# Design review: a minibinder for a Bacillaceae GrpB family protein

The target is a GrpB family protein from Bacillaceae, and the sequence used here may represent a single domain.

Target sequence: MKQIVHFKREEVFRERAALVVAKHTERIKNGLQNACVIHVGSTAIEGSLTKGDVDLQVRIPIEEFDHAKSFLLKHYTINTGSTQTSFFCAFEDEEDLLPLGLQLTAAGSELDHFWKVKAYFVAYPCEVIQYNELKLMFEGKDMETYRHAKSLYMRRILTSKEYREFEKRLGE

The binding site combines a helical face rich in basic residues, a hydrophobic patch and a loop of small polar residues. The binder has 64 residues arranged in three helices.

Starting binder: MSEKEKEFILKAVILFDFMFQRGYSEEEFAKEMEKLEKKIGGDDPLYKKLAFEVYLLFLIARVY

This is the structural model for those sequences.
């Protein structure tokens, strides 16, 4: 049986997402004083269509990465479908008001980019509108067909001149 | 850009599009990318860097 994709406007999840974000941000910052916790993903973008998952990027200095990983393991499960490196580890928690994903990243490392993508969508509301139009085309449709369209869209955005110039400005 | 670099980028993008749309895990994708990296680039660190750029596409697309 194939999976079907469904979206709702971000505001449908907003109150629950805020509670999830606040709870886990507080827990993480209490245990990891040097962590920067950032709400990322589609529920972090006002006006987006979303499936309702909450994603947090946890940015930590590289020298503290192993300690941060050990701390997060006390509260969260490693996402076994994701790879691990010395600067990246994904975690999940399916037990809260909304499904939660955590992206533990060493600050400045090769995979420390989730917050930049959020910043781009916040800065360019026209991109949010375009992405929503794509999602509407696939509402109630086959998940694989949606993923194909999504992969083409995300590649186009992330390799675009506009995004790369924006990213360069963020690193200044 | 060298012919090897062009070949790698083309094949990596095809692999990304194929595996992402079919719901393969990030770990499965990373393993296939490593095979492609070794096959075309051997131990040349350029191809590891290129592989991370394509892997980043997979991670971002999963989250957003």
């Amino acid at each position: 049986m194939k999976q079907i994709v469904h979206f709702k406007r971000e505001e449908v999840f907003r109150e629950r997402a805020a509670l999830v974000v606040a709870k886990h941000t507080e827990r993480i910052k209490n245990g990891l004083q040097n962590a920067c916790v950032i709400h990322v993903g589609s529920t972090a973008i006002e006006g987006s269509l979303t499936k309702g998952d909450v994603d947090l990027q946890v940015r930590i200095p590289i020298e503290e990465f192993d300690h941060a990983k050990s701390f997060l393991l006390k509260h969260y499960t490693i996402n076994t479908g994701s790879t691990q490196t010395s600067f990246f580890c994904a975690f999940e928690d399916e037990e809260d008001l909304l499904p939660l994903g955590l992206q533990l990243t060493a600050a400045g490392s090769e995979l420390d980019h989730f917050w930049k993508v959020k910043a781009y969508f916040v800065a360019y509301p026209c991109e949010v509108i375009q992405y929503n139009e794509l999602k509407l085309m696939f509402e109630g449709k086959d998940m694989e067909t949606y993923r194909h369209a999504k992969s083409l869209y995300m590649r186009r955005i992330l390799t675009s001149k506009e995004y790369r110039e924006f990213e360069k400005r963020l690193g200044e | 850009m060298s012919e090897k670099e062009k070949e790698f980028i083309l094949k990596a993008v095809i692999l990304f599009d194929f595996m992402f749309q079919r719901g393969y895990s990030e770990e499965e994708f990373a393993k296939e990318m490593e095979k492609l990296e070794k096959k075309i680039g051997g131990d040349d660190p350029l191809y590891k860097k290129l592989a991370f750029e394509v892997y980043l596409l997979f991670l971002i697309a999963r989250v957003y």

All structures and outcomes here come from computation, and none has been measured. Each variant adds a mutation to the best design so far, called the template, and is compared with it.

## 1. R22L

Carrying R22L, the binder is predicted to attach to the target much less firmly. Arg22, in binder helix 1, only grazes target Glu144 and Arg147, and leucine makes no lasting contact. Binder Phe20 loses target Lys150 and Ser151, and binder Ser25 loses target Gly81, although binder Ala61 gains Ser151. The arginine may therefore matter mostly for positioning its neighbours. The starting design remains the template.

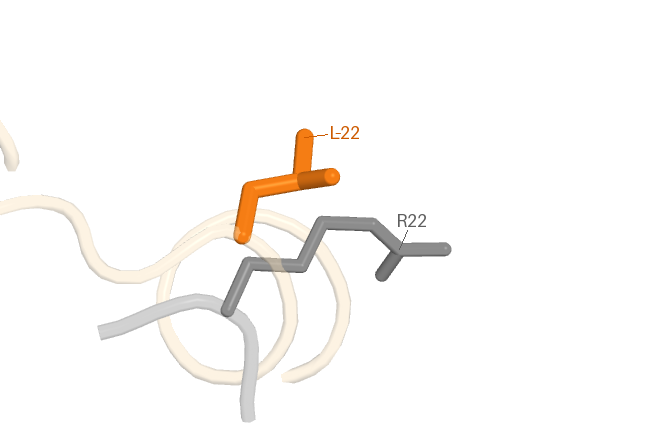
R22L with the old binder overlaid on the new pose, the old side chain in gray and the new in orange; target residues, blue in these close-ups, are too distant to appear here. Each close-up shows one of several predicted models, with close polar atoms joined by dashes; the text counts only contacts that most of the models share.

## 2. F16Q

Under F16Q, predicted affinity for the target goes down. Phe16, in binder helix 1, rests against target Ser151, whereas the flexible, polar glutamine finds no stable partner. Binder Val13 separates from target Arg155, and binder Phe20 from target Arg147 and Lys150, despite a new contact between binder Val63 and target Val40. The ring seems to help seat helix 1, and the template keeps it.

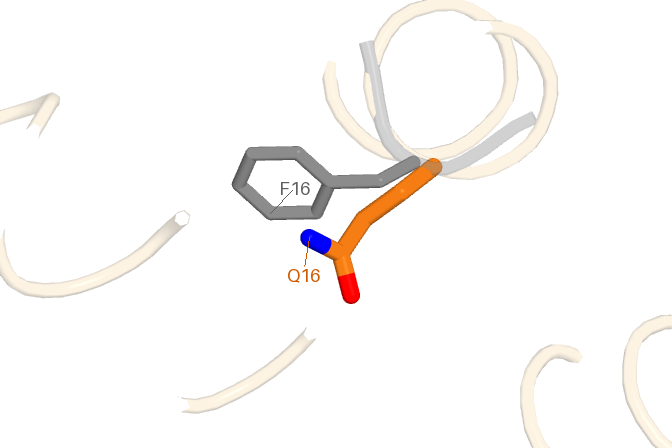
F16Q with the old binder overlaid on the new pose and no target residue near enough to draw.

## 3. F16L

Under F16L, the interface with the target is expected to become much weaker. Leucine also fails to hold target Ser151, and binder Val13 and Asp17 lose their packing and salt bridge, respectively, with target Arg155. Binder Arg62 also ends up near the like charge of target Arg147. Since both a polar and an aliphatic replacement fare poorly, the size and flat shape of phenylalanine probably matter more than hydrophobicity alone. Phe16 stays.

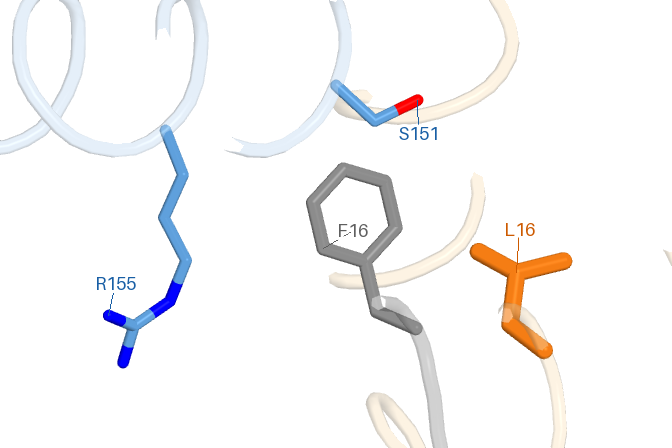
F16L beside target Ser151 and Arg155.

## 4. L59D

Predicted binding to the target, given L59D, drops sharply. Leu59, in binder helix 3, lies against the hydrophobic patch formed by target Phe88, Leu111 and Phe114. The aspartate variant cannot be placed reliably on the target, so its contacts are unknown. A likely cause is the cost of stripping water from a carboxylate to bury it among nonpolar side chains. The mutation is not kept.

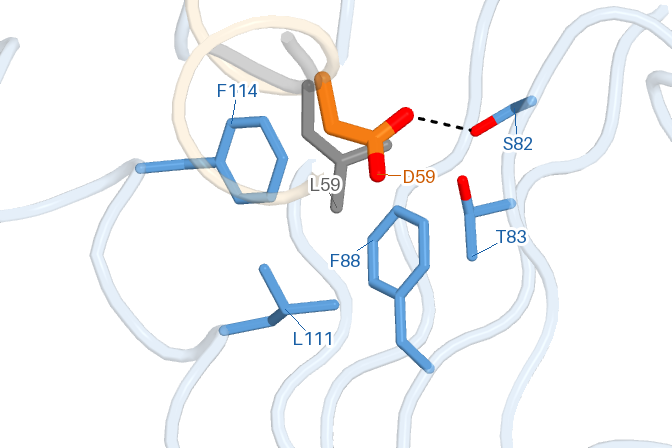
L59D with target Ser82, Thr83, Phe88, Leu111 and Phe114.

## 5. I60M

The modelled complex with the binder bearing I60M is likely far looser than with the template. Ile60, in binder helix 3, fits against target Phe114, Val117 and Leu158, while the methionine variant has no dependable binding arrangement. Both residues are hydrophobic, which suggests that this surface selects for shape, preferring compact, branched isoleucine to a longer, more flexible chain. The template is unchanged.

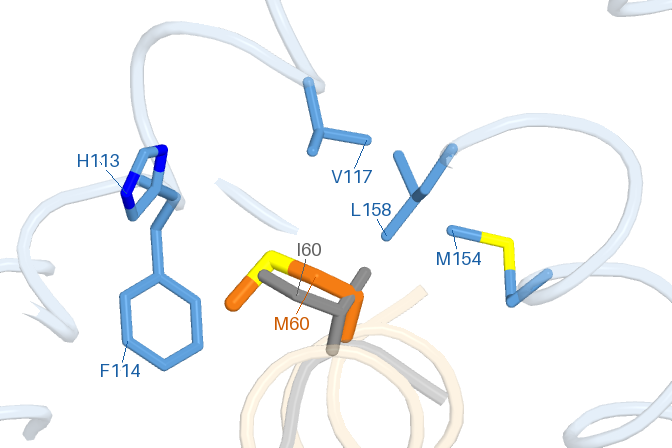
I60M among target His113, Phe114, Val117, Met154 and Leu158.

## 6. R62K

Carrying R62K, the binder is predicted to attach more firmly. Arg62, near the end of binder helix 3, brushes target Asn79 and Ser82. Lysine retains the positive charge in a smaller group but has no persistent target contact, and the hydrogen bond from binder Gln21 to target His148 disappears. These contacts do not explain the improvement. R62K joins the template.

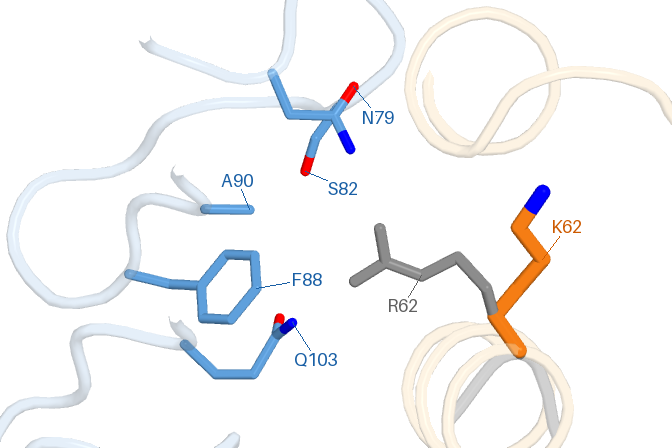
R62K with target Asn79, Ser82, Phe88, Ala90 and Gln103.

## 7. E26Y

Under E26Y, computed affinity holds roughly steady. Glu26, in binder helix 2, forms a backbone hydrogen bond with target Gly81 and also hydrogen-bonds to target Ser82. Tyrosine instead leans on target Thr83. Binder Glu27 loses its own backbone bond to Gly81 and helix 3 sheds some packing, while binder Gln21 recovers its bond to target His148. The gains and losses may cancel, and the template retains Glu26.

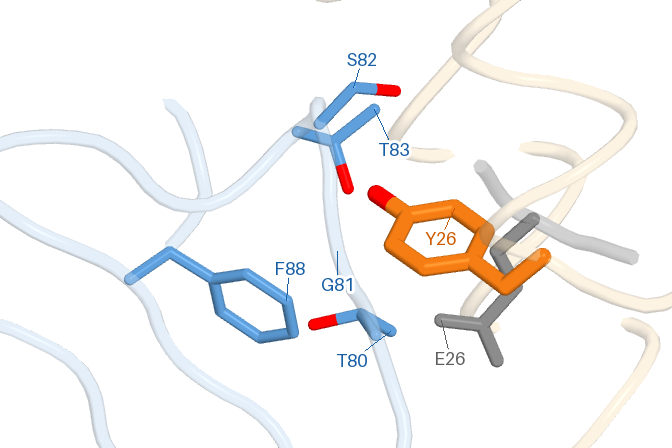
E26Y with target Thr80, Gly81, Ser82, Thr83 and Phe88.

## 8. V63S

Under V63S, the modelled interface becomes much weaker. Val63, at the end of binder helix 3, nestles against target Asp55, Gln103 and Phe114. With serine, the binder's placement becomes uncertain. Although the surroundings are partly polar, they appear to favor the nonpolar bulk of valine over a small hydroxyl side chain. Serine's weak helix preference is a poor explanation by itself, since valine shares it. Val63 stays.

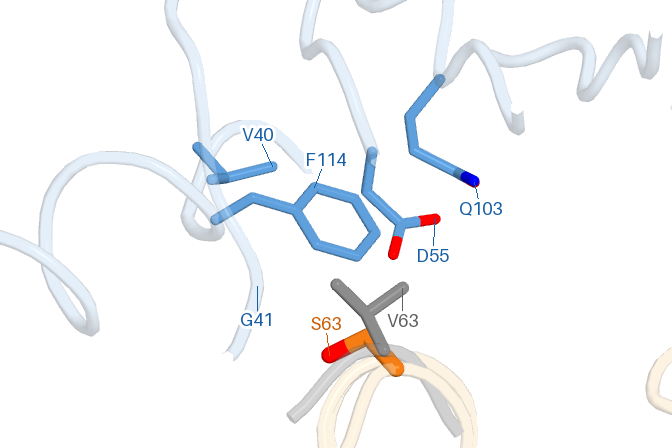
V63S overlaid on the earlier design's pose, with target Val40, Gly41, Asp55, Gln103 and Phe114.

## 9. S25D

Given S25D, predicted binding drops steeply. Ser25, in the loop between binder helices 1 and 2, touches target Gly81, and aspartate does not maintain that contact. Binder Asp17 loses a hydrogen bond to target Ser151, and binder Phe20 leaves target Arg147 and Lys150, though new contacts appear, including binder Phe52 with target Thr85. A larger, charged residue may be hard to accommodate so close to the target loop. The template keeps serine.

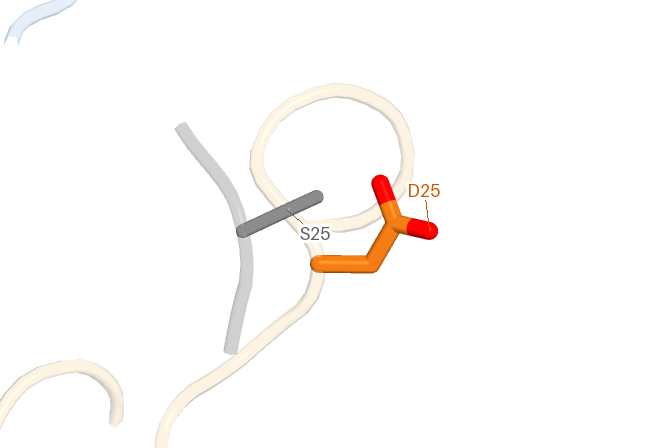
S25D with the old binder overlaid on the new pose and no target residue within drawing range.

## 10. L59D

With L59D, now tested alongside Lys62, the complex is predicted to be far looser than with the template. Binder Leu59 still covers target Phe88, Leu111 and Phe114 in the template, and aspartate again leaves no trustworthy model of the complex. The same result in both backgrounds supports the inference that this patch needs a nonpolar partner. Leu59 is retained.

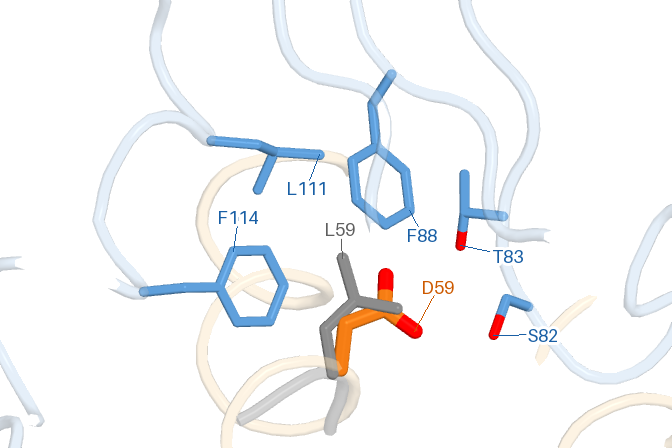
L59D shown with target Ser82, Thr83, Phe88, Leu111 and Phe114.

## 11. Q21K

Carrying Q21K, the binder is expected to attach much less firmly. Gln21, in binder helix 1, lies against target Glu144 and His148, and lysine does the same, so the contacts leave the loss unexplained. Added positive charge near a largely basic target helix is one possible cause. The mutation is set aside.

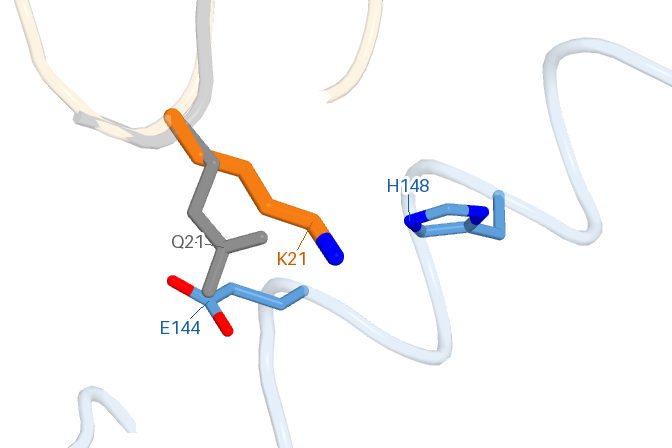
Q21K with target Glu144 and His148, the old binder overlaid on the new pose.

## 12. Q21E

Under Q21E, predicted affinity goes down markedly. Unlike glutamine, glutamate makes no contact with target Glu144 and scarcely reaches His148. Binder Asp17 loses its hydrogen bond to target Ser151, while binder Phe20 and Tyr64 lose target Lys150 and Phe121, respectively. Repulsion from Glu144 is plausible, but lysine also fares badly, so the broader inference is that this mixed-charge surface prefers a neutral amide. Gln21 stays.

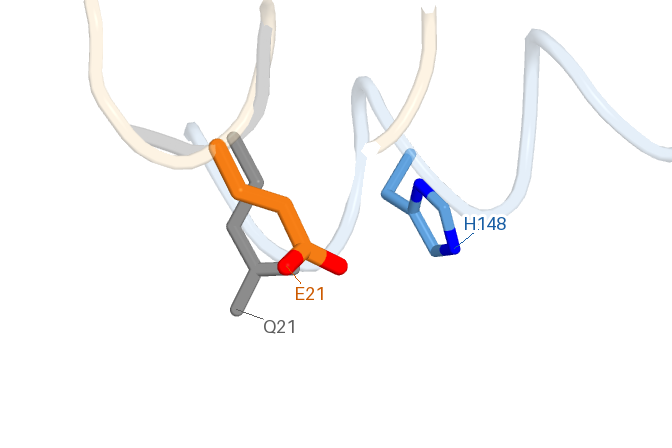
Q21E with target His148, the old binder overlaid on the new pose.

## 13. F29Q

Under F29Q, the interface is predicted to become stronger. Phe29, in binder helix 2, has no consistent target contact, whereas glutamine touches target Thr83 and hydrogen-bonds to it, as suits an amide facing a polar loop.

The binder also shifts on the target. Its Val13 moves from target Arg155 to His148 and Ser151, and its Ile9 takes up contact with Arg155. Binder Phe16 and Asp17 lose their respective packing and hydrogen bond with target Ser151. The benefit could come from the new bond, the new seating or both. F29Q is carried forward with R62K.

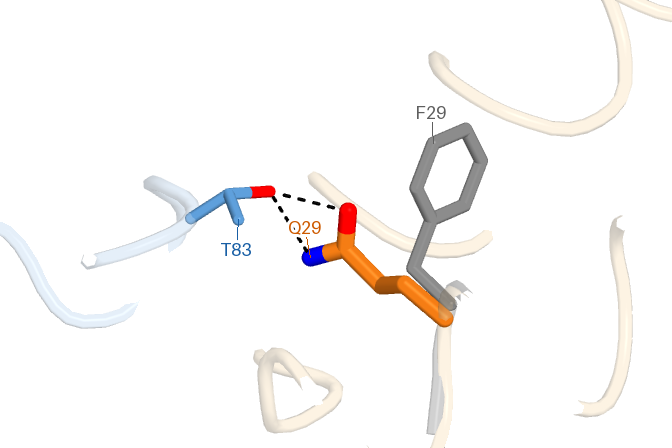
F29Q with target Thr83, the old binder overlaid on the new pose.

## 14. L57A

Computed binding to the target, given L57A, rises. Leu57, in binder helix 3, contacts target Arg155 and Leu158, while alanine sits against Met154 and Arg155. Binder Glu53 gains a salt bridge with target Arg155 and contact with Thr159, and binder Leu56 now reaches target Leu158. Some packing is lost, including that of binder Gln29 on target Thr83, although their hydrogen bond survives. The smaller side chain may let helix 3 settle so that neighbouring residues engage. L57A enters the template.

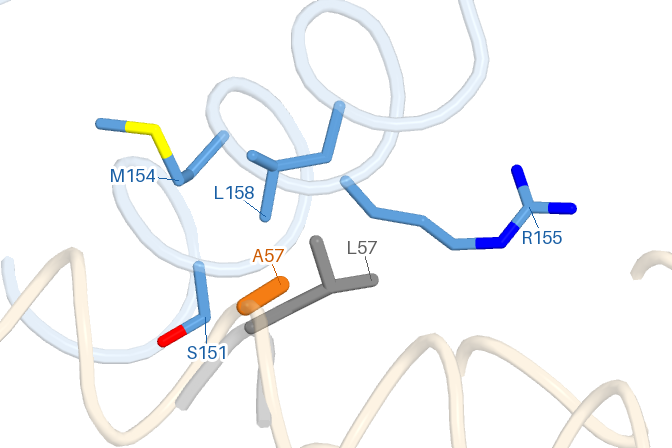
L57A with target Ser151, Met154, Arg155 and Leu158.

## 15. Y55N

The modelled complex with the binder bearing Y55N is likely about as tight as with the template. Tyr55, in binder helix 3, lies across target Thr83 and Leu111, and asparagine exchanges that packing for a hydrogen bond to Thr83. Binder Ile60 gains target Leu158, but binder Gln29 loses its bond to Thr83, and binder Lys62 loses the bond it makes in this template to the backbone of target Gly81. Asn55 may simply replace Gln29 as the threonine's partner. The template keeps Tyr55.

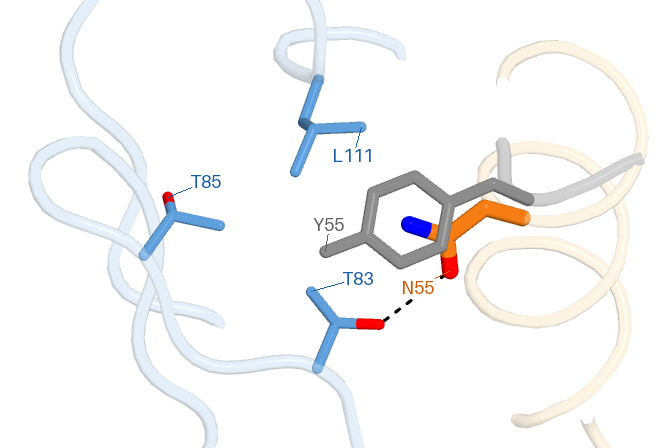
Y55N with target Thr83, Thr85 and Leu111.

## 16. I14H

Carrying I14H, the binder is predicted to attach with about equal firmness. Ile14, in binder helix 1, touches target His148, and histidine preserves the contact. The position appears to accept either an aliphatic side chain or a polar ring. The mutation is not adopted.

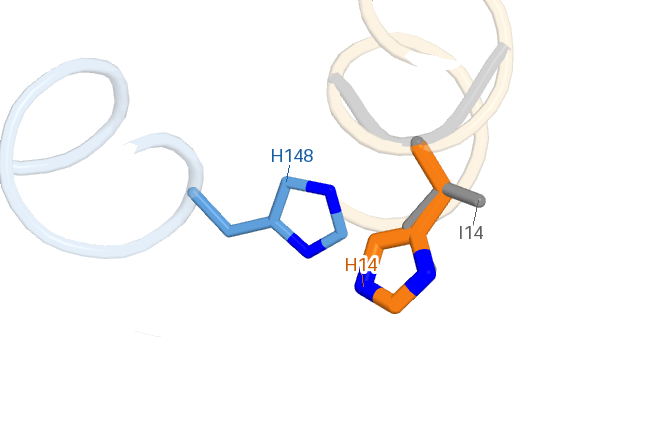
I14H beside target His148.

## The resulting design and what the target favors

The best design is variant 14, which combines R62K, F29Q and L57A. It is predicted to bind far better than the starting binder, and its interface is modelled with confidence.

Final binder: MSEKEKEFILKAVILFDFMFQRGYSEEEQAKEMEKLEKKIGGDDPLYKKLAFEVYLAFLIAKVY

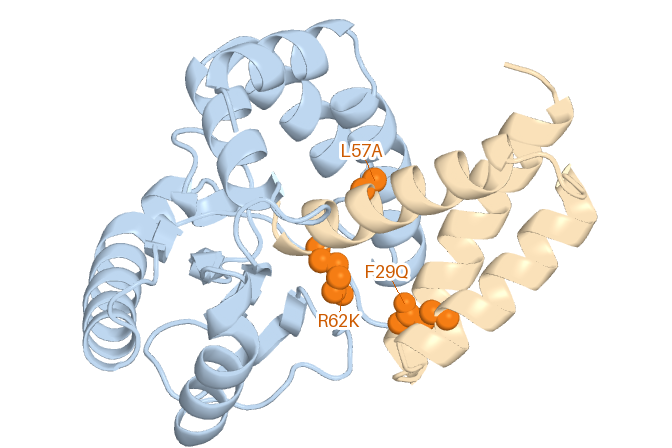
The whole final complex, with the target in pale blue, the binder in pale orange and the side chains changed by F29Q, L57A and R62K as orange spheres.

The predictions favor a hydrophobic anchor at the end of binder helix 3: Leu59 against target Phe88 and Leu111, Ile60 against target Phe114 and Val117, and Val63 against target Asp55, Gln103 and Phe114. Binder Tyr64 extends this anchor, packing among target Val40, Ile45, Val117 and Phe121 and hydrogen-bonding to the target backbone, though no variant tests it. Nearby on the binder, a small alanine is preferred to leucine at 57, and lysine to arginine at 62.

Elsewhere on the binder, the models favor a hydrogen-bonding glutamine at 29, facing target Thr83. They also favor aromatic Phe16, neutral Gln21, Arg22 and small Ser25, all tested before the binder shifts. Positions 14, 26 and 55 tolerate the replacements tried without benefit. The changes they disfavor are aspartate at 59 or 25, methionine at 60, serine at 63, either charge at 21, leucine at 22 and removal of the ring at 16.